User: The target is the bacterial sulfurtransferase-like selenium metabolism protein YedF.

Target sequence: MNKVWIINRSAMGEGDRELGETLMRAFLNKLRARDEVPAAMLFYNEGVKLLTTGSYVLDAFDALEQKGVQLLACGTCLNYYGLSDTLRIGQVSNMEEIVDYMHRADQVITL

Starting minibinder: GHHHGNLSPAEKVAQRARLAHVRARMANARRRFEEAAARAKSEEDYQEYKRHFEQNMARFKRDMREIEAEQ

Computed backbone of the complex, before any changes:
Amino acid sequence: MNKVWIINRSAMGEGDRELGETLMRAFLNKLRARDEVPAAMLFYNEGVKLLTTGSYVLDAFDALEQKGVQLLACGTCLNYYGLSDTLRIGQVSNMEEIVDYMHRADQVITL
Amino acid sequence: GHHHGNLSPAEKVAQRARLAHVRARMANARRRFEEAAARAKSEEDYQEYKRHFEQNMARFKRDMREIEAEQ
């Protein structure tokens, strides 16, 4: 099954940031431990920050990428935040490609 | 210090693994670009995919140079 996840925040859910970061770390640790991983994870808005220098979850995303997960960061969003030179994991992408991944997926899940 | 530290056997294994990972990311980026280019709906889209591909490749080449320089 071609599963695609959307990550558009720098923490899991809206609300308390510290709790949201704790939840994100826990989620990614559970996801990276599974045999089945998504085909791709799509990052836009504040979500792109998770793939850049200083992110609290770079190790988790590196592990997922090594398992074959495509990690795609919106280039417009990286530019907006001044983070284009700080991307550490994944690849720069654009909204047309992100839309194409969403349309071709069997399942799209927004975290 | 004034001399390069040599990598231990374990550090050399780790360095090779990191380089292999970057090479796998480069191969994946090329496949992804080829697929996107084949589906491009306009010249503008194609050029944007190409620009992003070149940005990704430049970053990966820089990453490889940094890893190799870590003796």
């Amino acid at each position: 099954m071609n599963k695609v996840w959307i990550i558009n925040r720098s923490a899991m859910g809206e609300g308390d940031r510290e709790l949201g970061e704790t939840l994100m770390r826990a989620f990614l640790n559970k996801l990276r431990a599974r045999d089945e991983v998504p085909a791709a994870m799509l990052f836009y808005n504040e979500g792109v920050k998770l793939l850049t220098t200083g992110s609290y979850v770079l190790d988790a995303f590196d592990a997922l990428e090594q398992k074959g997960v495509q990690l795609l960061a919106c280039g417009t969003c990286l530019n907006y935040y001044g983070l284009s030179d700080t991307l550490r994991i994944g690849q720069v992408s654009n909204m047309e490609e992100i839309v194409d991944y969403m349309h071709r997926a069997d399942q799209v899940i927004t975290l | 210090g004034h001399h390069h530290g040599n990598l231990s056997p374990a550090e050399k294994v780790a360095q090779r693994a990191r380089l292999a990972h970057v090479r796998a990311r480069m191969a994946n980026a090329r496949r992804r670009f080829e697929e996107a280019a084949a589906r491009a709906k306009s010249e503008e889209d194609y050029q944007e995919y190409k620009r992003h591909f070149e940005q990704n490749m430049a970053r990966f080449k820089r990453d490889m140079r940094e890893i190799e320089a870590e003796q």

Model: All structures and outcomes discussed here come from computation, not from laboratory measurement.

User: What happens with the binder swap Arg25 to His? The arginine, on helix 1, lies against the target's Glu65 and forms a salt bridge with it.

Model: This variant scores above the start and becomes the current lead. His25 still rests on Glu65 without the salt bridge, while binder Asn28 gains a hydrogen bond to target Gln91 and binder Glu48 leaves target Asn94. A shorter side chain may let the helix settle differently.

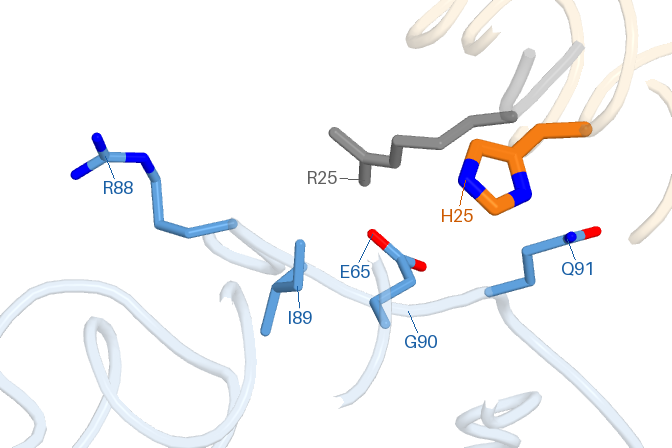
Arg25 to His, with the old side chain gray, the new one orange, and target residues including Glu65 and Gln91 blue. Dashes in these pictures mark polar contacts in a single prediction; only those that persist from model to model count as bonds in the text.

User: How about Ala29 to Gly with Arg59 to Tyr? Ala29 grazes target Gln91, and Arg59, on helix 2, hydrogen-bonds to the backbone of target Gly90.

Model: The pair underperforms the current lead in silico. Tyr59 trades that bond for one to the target's Ser84 backbone and leans on its Leu87 and Val92. Gly29 still grazes Gln91, but glycine may loosen helix 1. Either swap could be responsible.

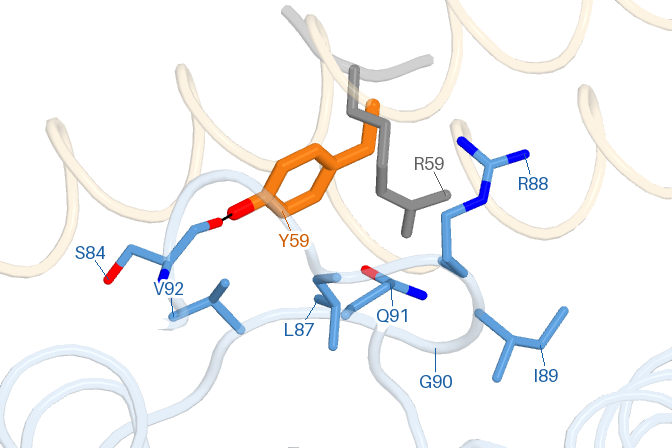
Arg59 to Tyr beside target Ser84, Leu87, Gly90 and Val92.

User: What about Asn28 to Arg with Asn56 to Gln? Asn28 hydrogen-bonds to target Gln70 and Gln91. Asn56 sits against the target strand at Gln91 and Val92, bonding to the Val92 backbone.

Model: The predicted loss is large. No reliable binding arrangement emerges, so there are no new contacts to interpret. Longer side chains may not fit where the asparagines meet the target's strands.

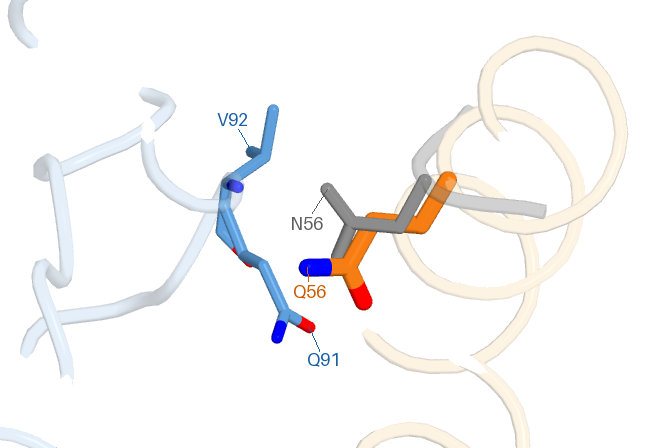
Asn56 to Gln near target Gln91 and Val92, with the variant overlaid on the current lead's pose.

User: And Asn56 to Phe alone, replacing that same partner of the target's Val92 backbone?

Model: It is predicted to destabilize the complex. The binder shifts, and Phe56 lies against target Gly90 and Gln91. Its ring cannot supply the hydrogen bond to Val92, and the new packing apparently fails to compensate.

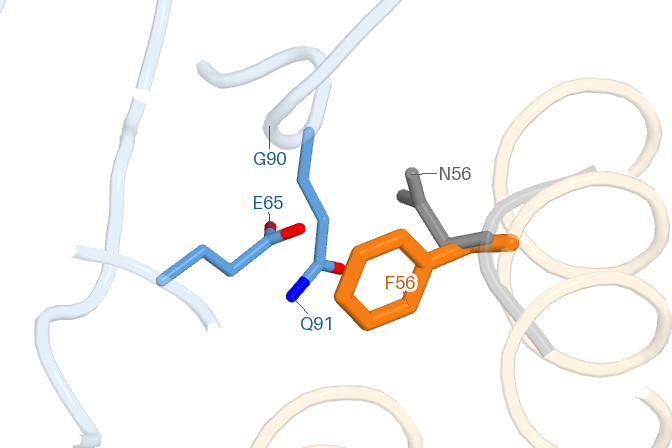
Asn56 to Phe near target Glu65, Gly90 and Gln91, with the old binder overlaid on the new pose.

User: What do Asn28 to Ser and Asn56 to Thr do together, where the asparagines bond to target Gln70, Gln91 and Val92?

Model: This variant scores far below the current lead. Ser28 hardly reaches Gln70, and Thr56 keeps the backbone bond to Val92 but no longer nestles against that residue. Serine may be too short and branched threonine the wrong shape, though their effects cannot be separated.

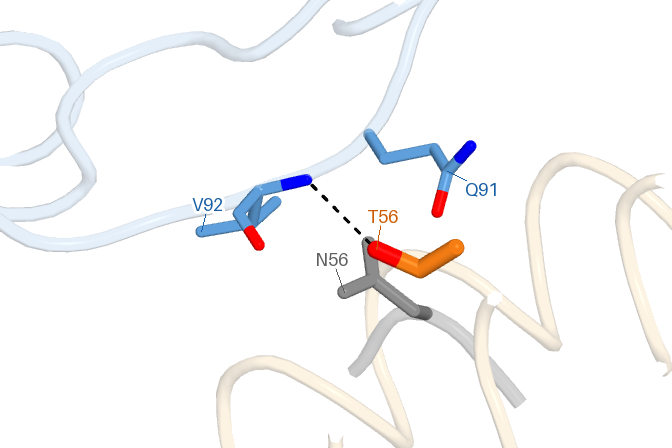
Asn56 to Thr beside target Gln91 and Val92.

User: How does His21 to Ser with Arg59 to Val fare? His21 rests on target Gln66, and Arg59 bonds to the target's Gly90 backbone.

Model: It scores about level, so the current lead stays. Ser21 only brushes the target, and Val59 makes no lasting contact. Binder Asn28 loses its hydrogen bonds, while binder His25 gains bonds to the target's Gln70 and Glu65 backbone, which may offset the losses.

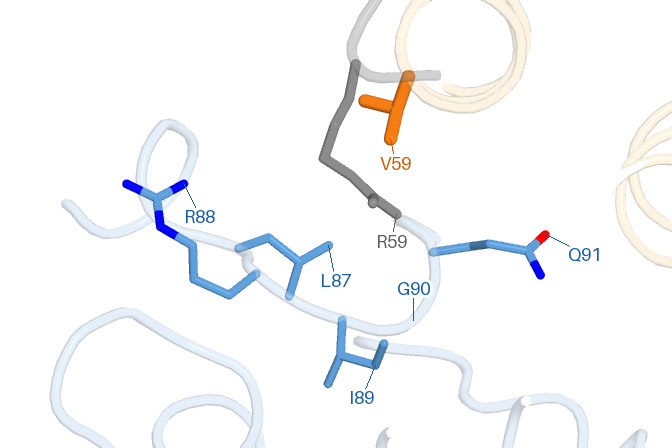
Arg59 to Val beside the target stretch from Leu87 to Gln91.

User: What about Ala36 to Met with Arg39 to Lys, both on helix 1? Ala36 has no steady partner, while Arg39 forms salt bridges with target Glu96 and Asp100.

Model: The predicted gain is large, and both swaps enter the current lead. Met36 lies across Glu96 and Glu97 on a target helix. Lys39 keeps the Asp100 bridge, though it sits near the target's like-charged Arg104. Methionine plausibly fills empty space against the glutamates' carbon stems, but this variant does not isolate its contribution.

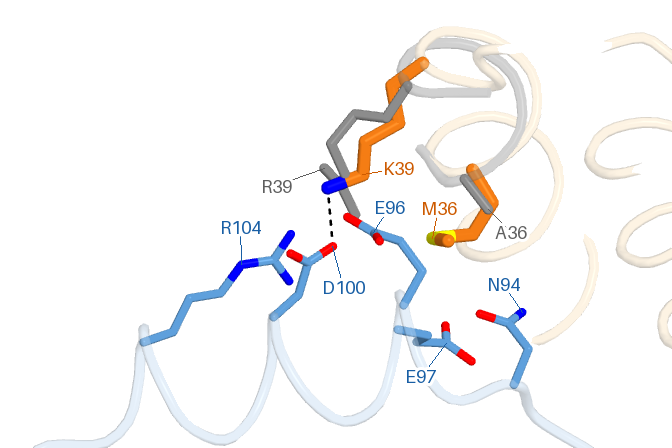
Ala36 to Met and Arg39 to Lys facing target Glu96, Glu97, Asp100 and Arg104.

User: And Ala20 to Gln with Asn56 to Arg? Ala20 makes no regular contact, while Asn56 still sits on target Gln91 and Val92.

Model: This variant underperforms heavily in silico, and the binder cannot be placed with confidence. Crowding by the long arginine is the likelier cause, given the loss with phenylalanine there, although Gln20 cannot be excluded.

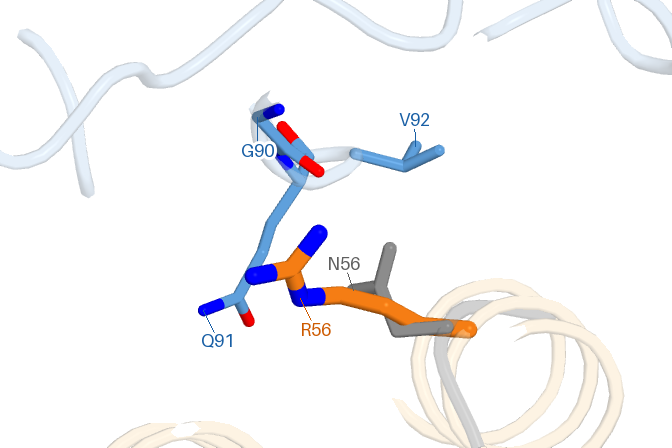
Asn56 to Arg near target Gly90, Gln91 and Val92, with the variant overlaid on the current lead's pose.

User: What does Arg32 to Val do? This helix 1 arginine hydrogen-bonds to target Gln91 and lies along target Glu97 in a salt bridge.

Model: It is predicted to destabilize the complex greatly. Val32 still touches Glu97 but makes neither polar interaction, and binder Asn28, Met36 and His52 also lose contacts. The site seems to need arginine's reach and positive charge to span the target's strand and acidic helix.

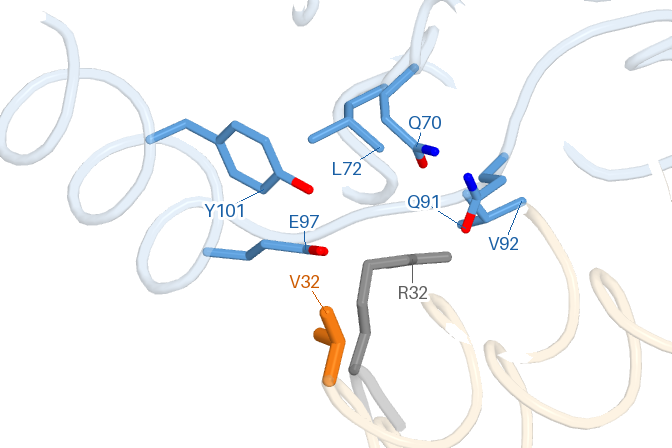
Arg32 to Val among target Leu72, Gln91, Val92 and Glu97.

User: How about His52 to Gln? The histidine, on helix 2, rests on target Val92 and bonds to the backbone of target Ser93.

Model: The prediction is essentially unchanged, and the current lead keeps histidine. Gln52 preserves those contacts and adds a hydrogen bond to target Asn94. Glutamine appears to do the same job, with the extra bond perhaps only replacing one to water.

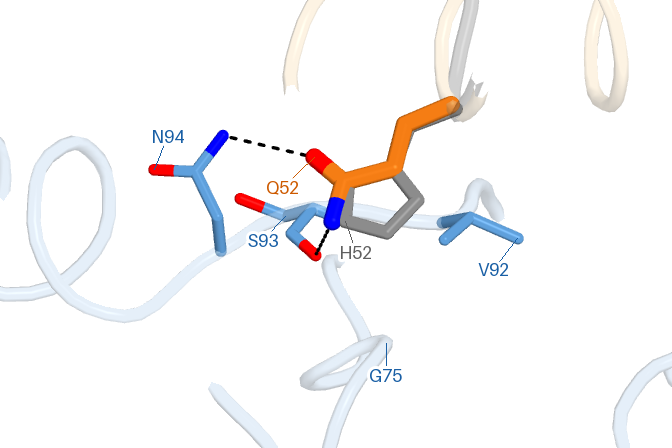
His52 to Gln beside target Val92, Ser93 and Asn94.

User: What happens with Ala29 to Met, where the alanine only skims target Gln91?

Model: The result is a predicted loss. Met29 presses on Gln91, but binder Asn28 loses its bonds to target Gln70 and Gln91, and binder His52 loses its bond to target Ser93. The added bulk may displace neighbouring polar contacts, despite new ones around target Glu65.

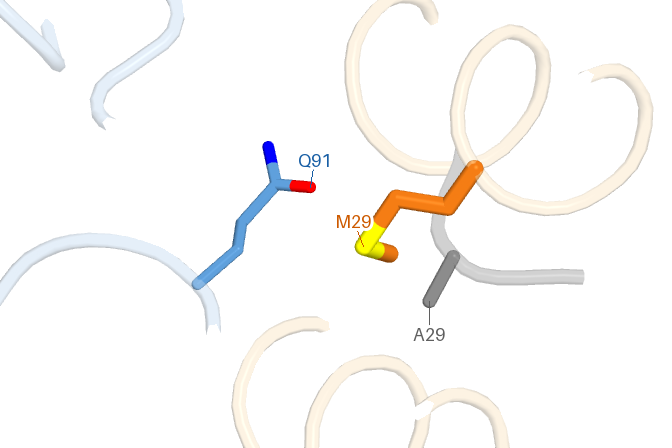
Ala29 to Met beside target Gln91.

User: And Asn56 to Asp, where the asparagine touches target Gln91 and Val92 and bonds to the latter's backbone?

Model: It scores on a par with the current lead and is not carried forward. Asp56 retains the packing and the backbone bond. Aspartate closely matches asparagine in shape, suggesting that size and hydrogen-bond geometry matter more here than neutrality.

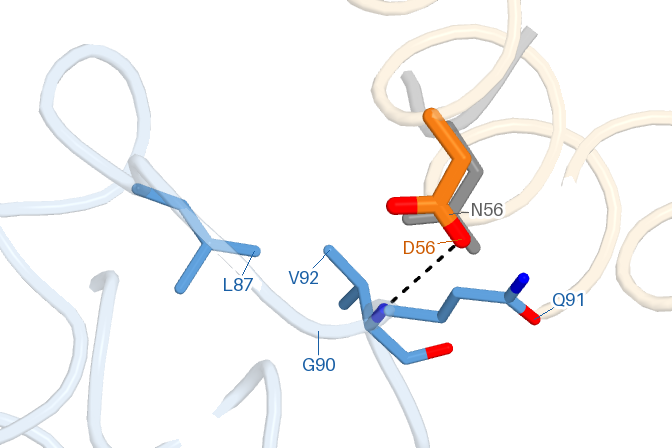
Asn56 to Asp near target Gly90, Gln91 and Val92.

User: What about His2 to Gln with Ala27 to Glu? Neither the loop histidine nor the helix 1 alanine has a steady target partner.

Model: There is no appreciable predicted change, and neither swap is kept. The new side chains also stay clear of the target, which probably explains the indifference.

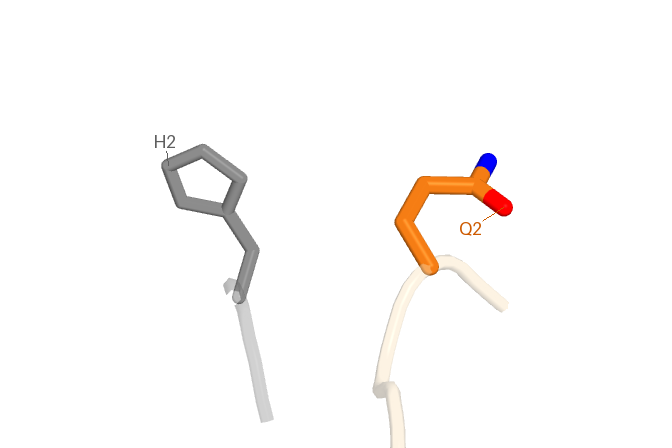
His2 to Gln, with the old binder overlaid on the new pose and no target residue close enough to draw.

User: How does Met36 to His fare, given that the methionine lies across target Glu96 and Glu97?

Model: It scores far below the current lead. His36 touches the same glutamates, so the contacts alone do not explain the drop. A flexible, nonpolar chain may fit their stems better than a rigid, polar ring.

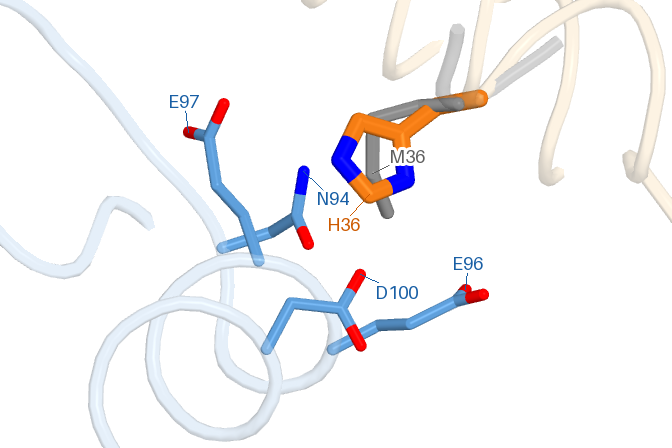
Met36 to His facing target Asn94, Glu96, Glu97 and Asp100.

User: What about Glu35 to Gln? This helix 1 glutamate forms a salt bridge with target Arg104.

Model: The two designs roughly tie in silico, so glutamate stays. Gln35 has no persistent target contact, which suggests the bridge contributes little, as is common for ion pairs exposed to water.

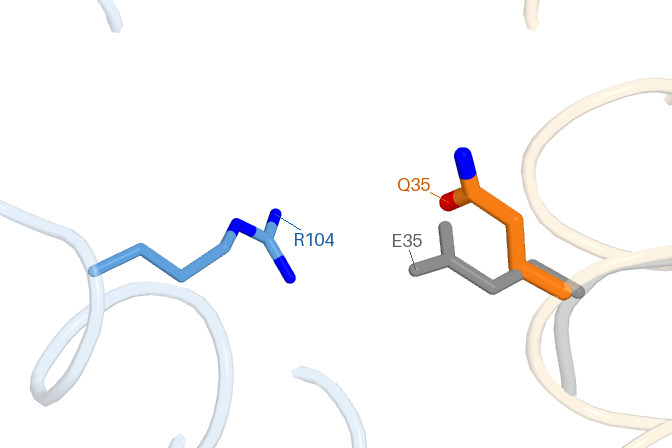
Glu35 to Gln near target Arg104.

User: And His25 to Lys with Arg65 to Ala? His25 rests on target Glu65, while the binder's own Arg65, on helix 2, has no stable contact.

Model: The pair is predicted to stabilize the complex and joins the current lead. Lys25 keeps the packing and forms a salt bridge with target Glu65, Ala65 stays off the target, and binder Arg59 settles against target Leu87. The bridge may help, but arginine at position 25 also made one and scored below histidine. Lysine's slimmer tip or the removal of Arg65 could therefore matter too.

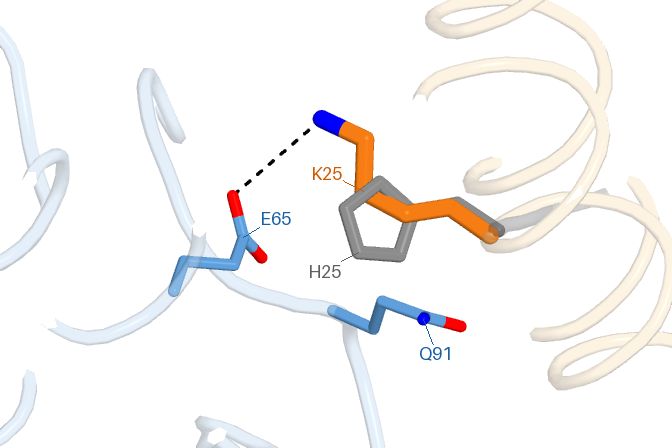
His25 to Lys beside target Glu65 and Gln91.

User: What do Lys39 to Val and Arg59 to Thr do? Lys39 pairs with target Asp100 near target Arg104, and Arg59 contacts the target's Leu87 and Gly90 backbone.

Model: Together they underperform in silico. Neither short side chain holds on to the target. Since an earlier variant tolerates valine at position 59, losing the Asp100 bridge is the likelier cause, though neither swap is tested alone.

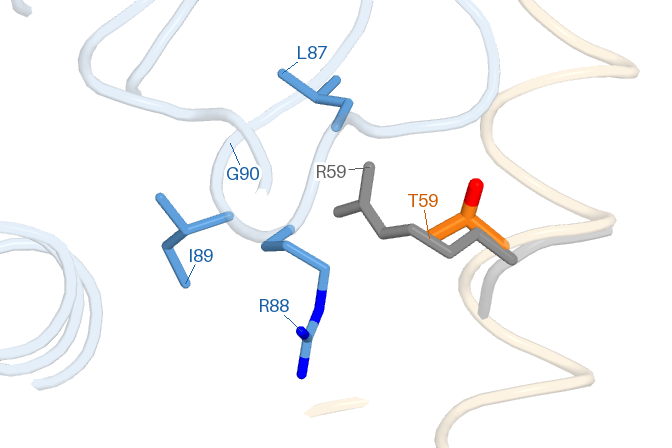
Arg59 to Thr beside the target loop from Leu87 to Gly90.

User: How about Asn28 to His, where the asparagine hydrogen-bonds to target Gln70 and Gln91?

Model: That swap brings a predicted loss. His28 bonds to Gln70 and leans against it, but gives up Gln91. The compact amide probably fits between the glutamines better than a ring does.

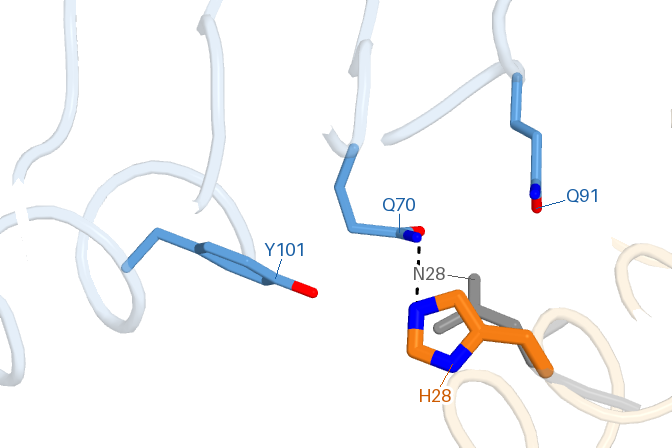
Asn28 to His among target Gln70, Gln91 and Tyr101.

User: Which design is best overall?

Model: It is the one carrying Arg25 to Lys, Ala36 to Met, Arg39 to Lys and Arg65 to Ala. It scores far above the start, and its interface is predicted with confidence.

Final sequence: GHHHGNLSPAEKVAQRARLAHVRAKMANARRRFEEMAAKAKSEEDYQEYKRHFEQNMARFKRDMAEIEAEQ

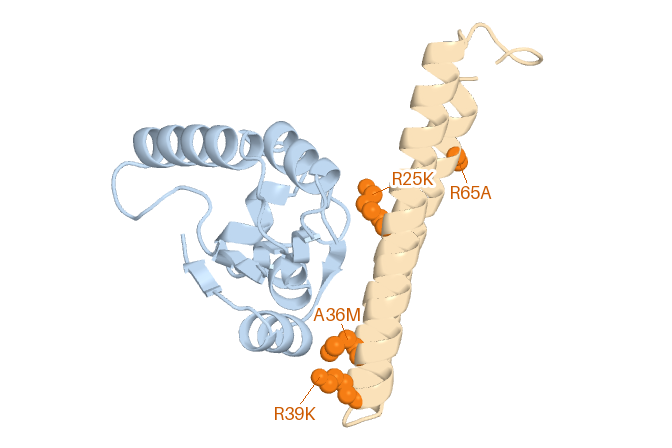
The whole final complex, with the target pale blue, the binder pale orange, and side chains that differ from the start as orange spheres.

User: What does this target want from a binder?

Model: The predictions favor closely fitted polar side chains along the target's strands. That means asparagine at binder position 28 for target Gln70 and Gln91, asparagine or aspartate at 56 for the target's Val92 backbone, and histidine or glutamine at 52 for its Ser93 backbone.

Facing the target's acidic helix, they favor arginine at 32 to link Gln91 with Glu97, and flexible, nonpolar methionine at 36 over Glu96 and Glu97. Lysines at 39 and 25 appear to suit target Asp100 and Glu65, respectively, though that evidence comes from paired swaps. Binder positions 2, 21, 27 and 35 tolerate the replacements tried, while the evidence at 59 is mixed.

The predictions argue against valine at 32, histidine at 28 or 36, and extra bulk at 29 or 56. Added contacts are not favored for their own sake, especially when they displace hydrogen bonds to the target's strands.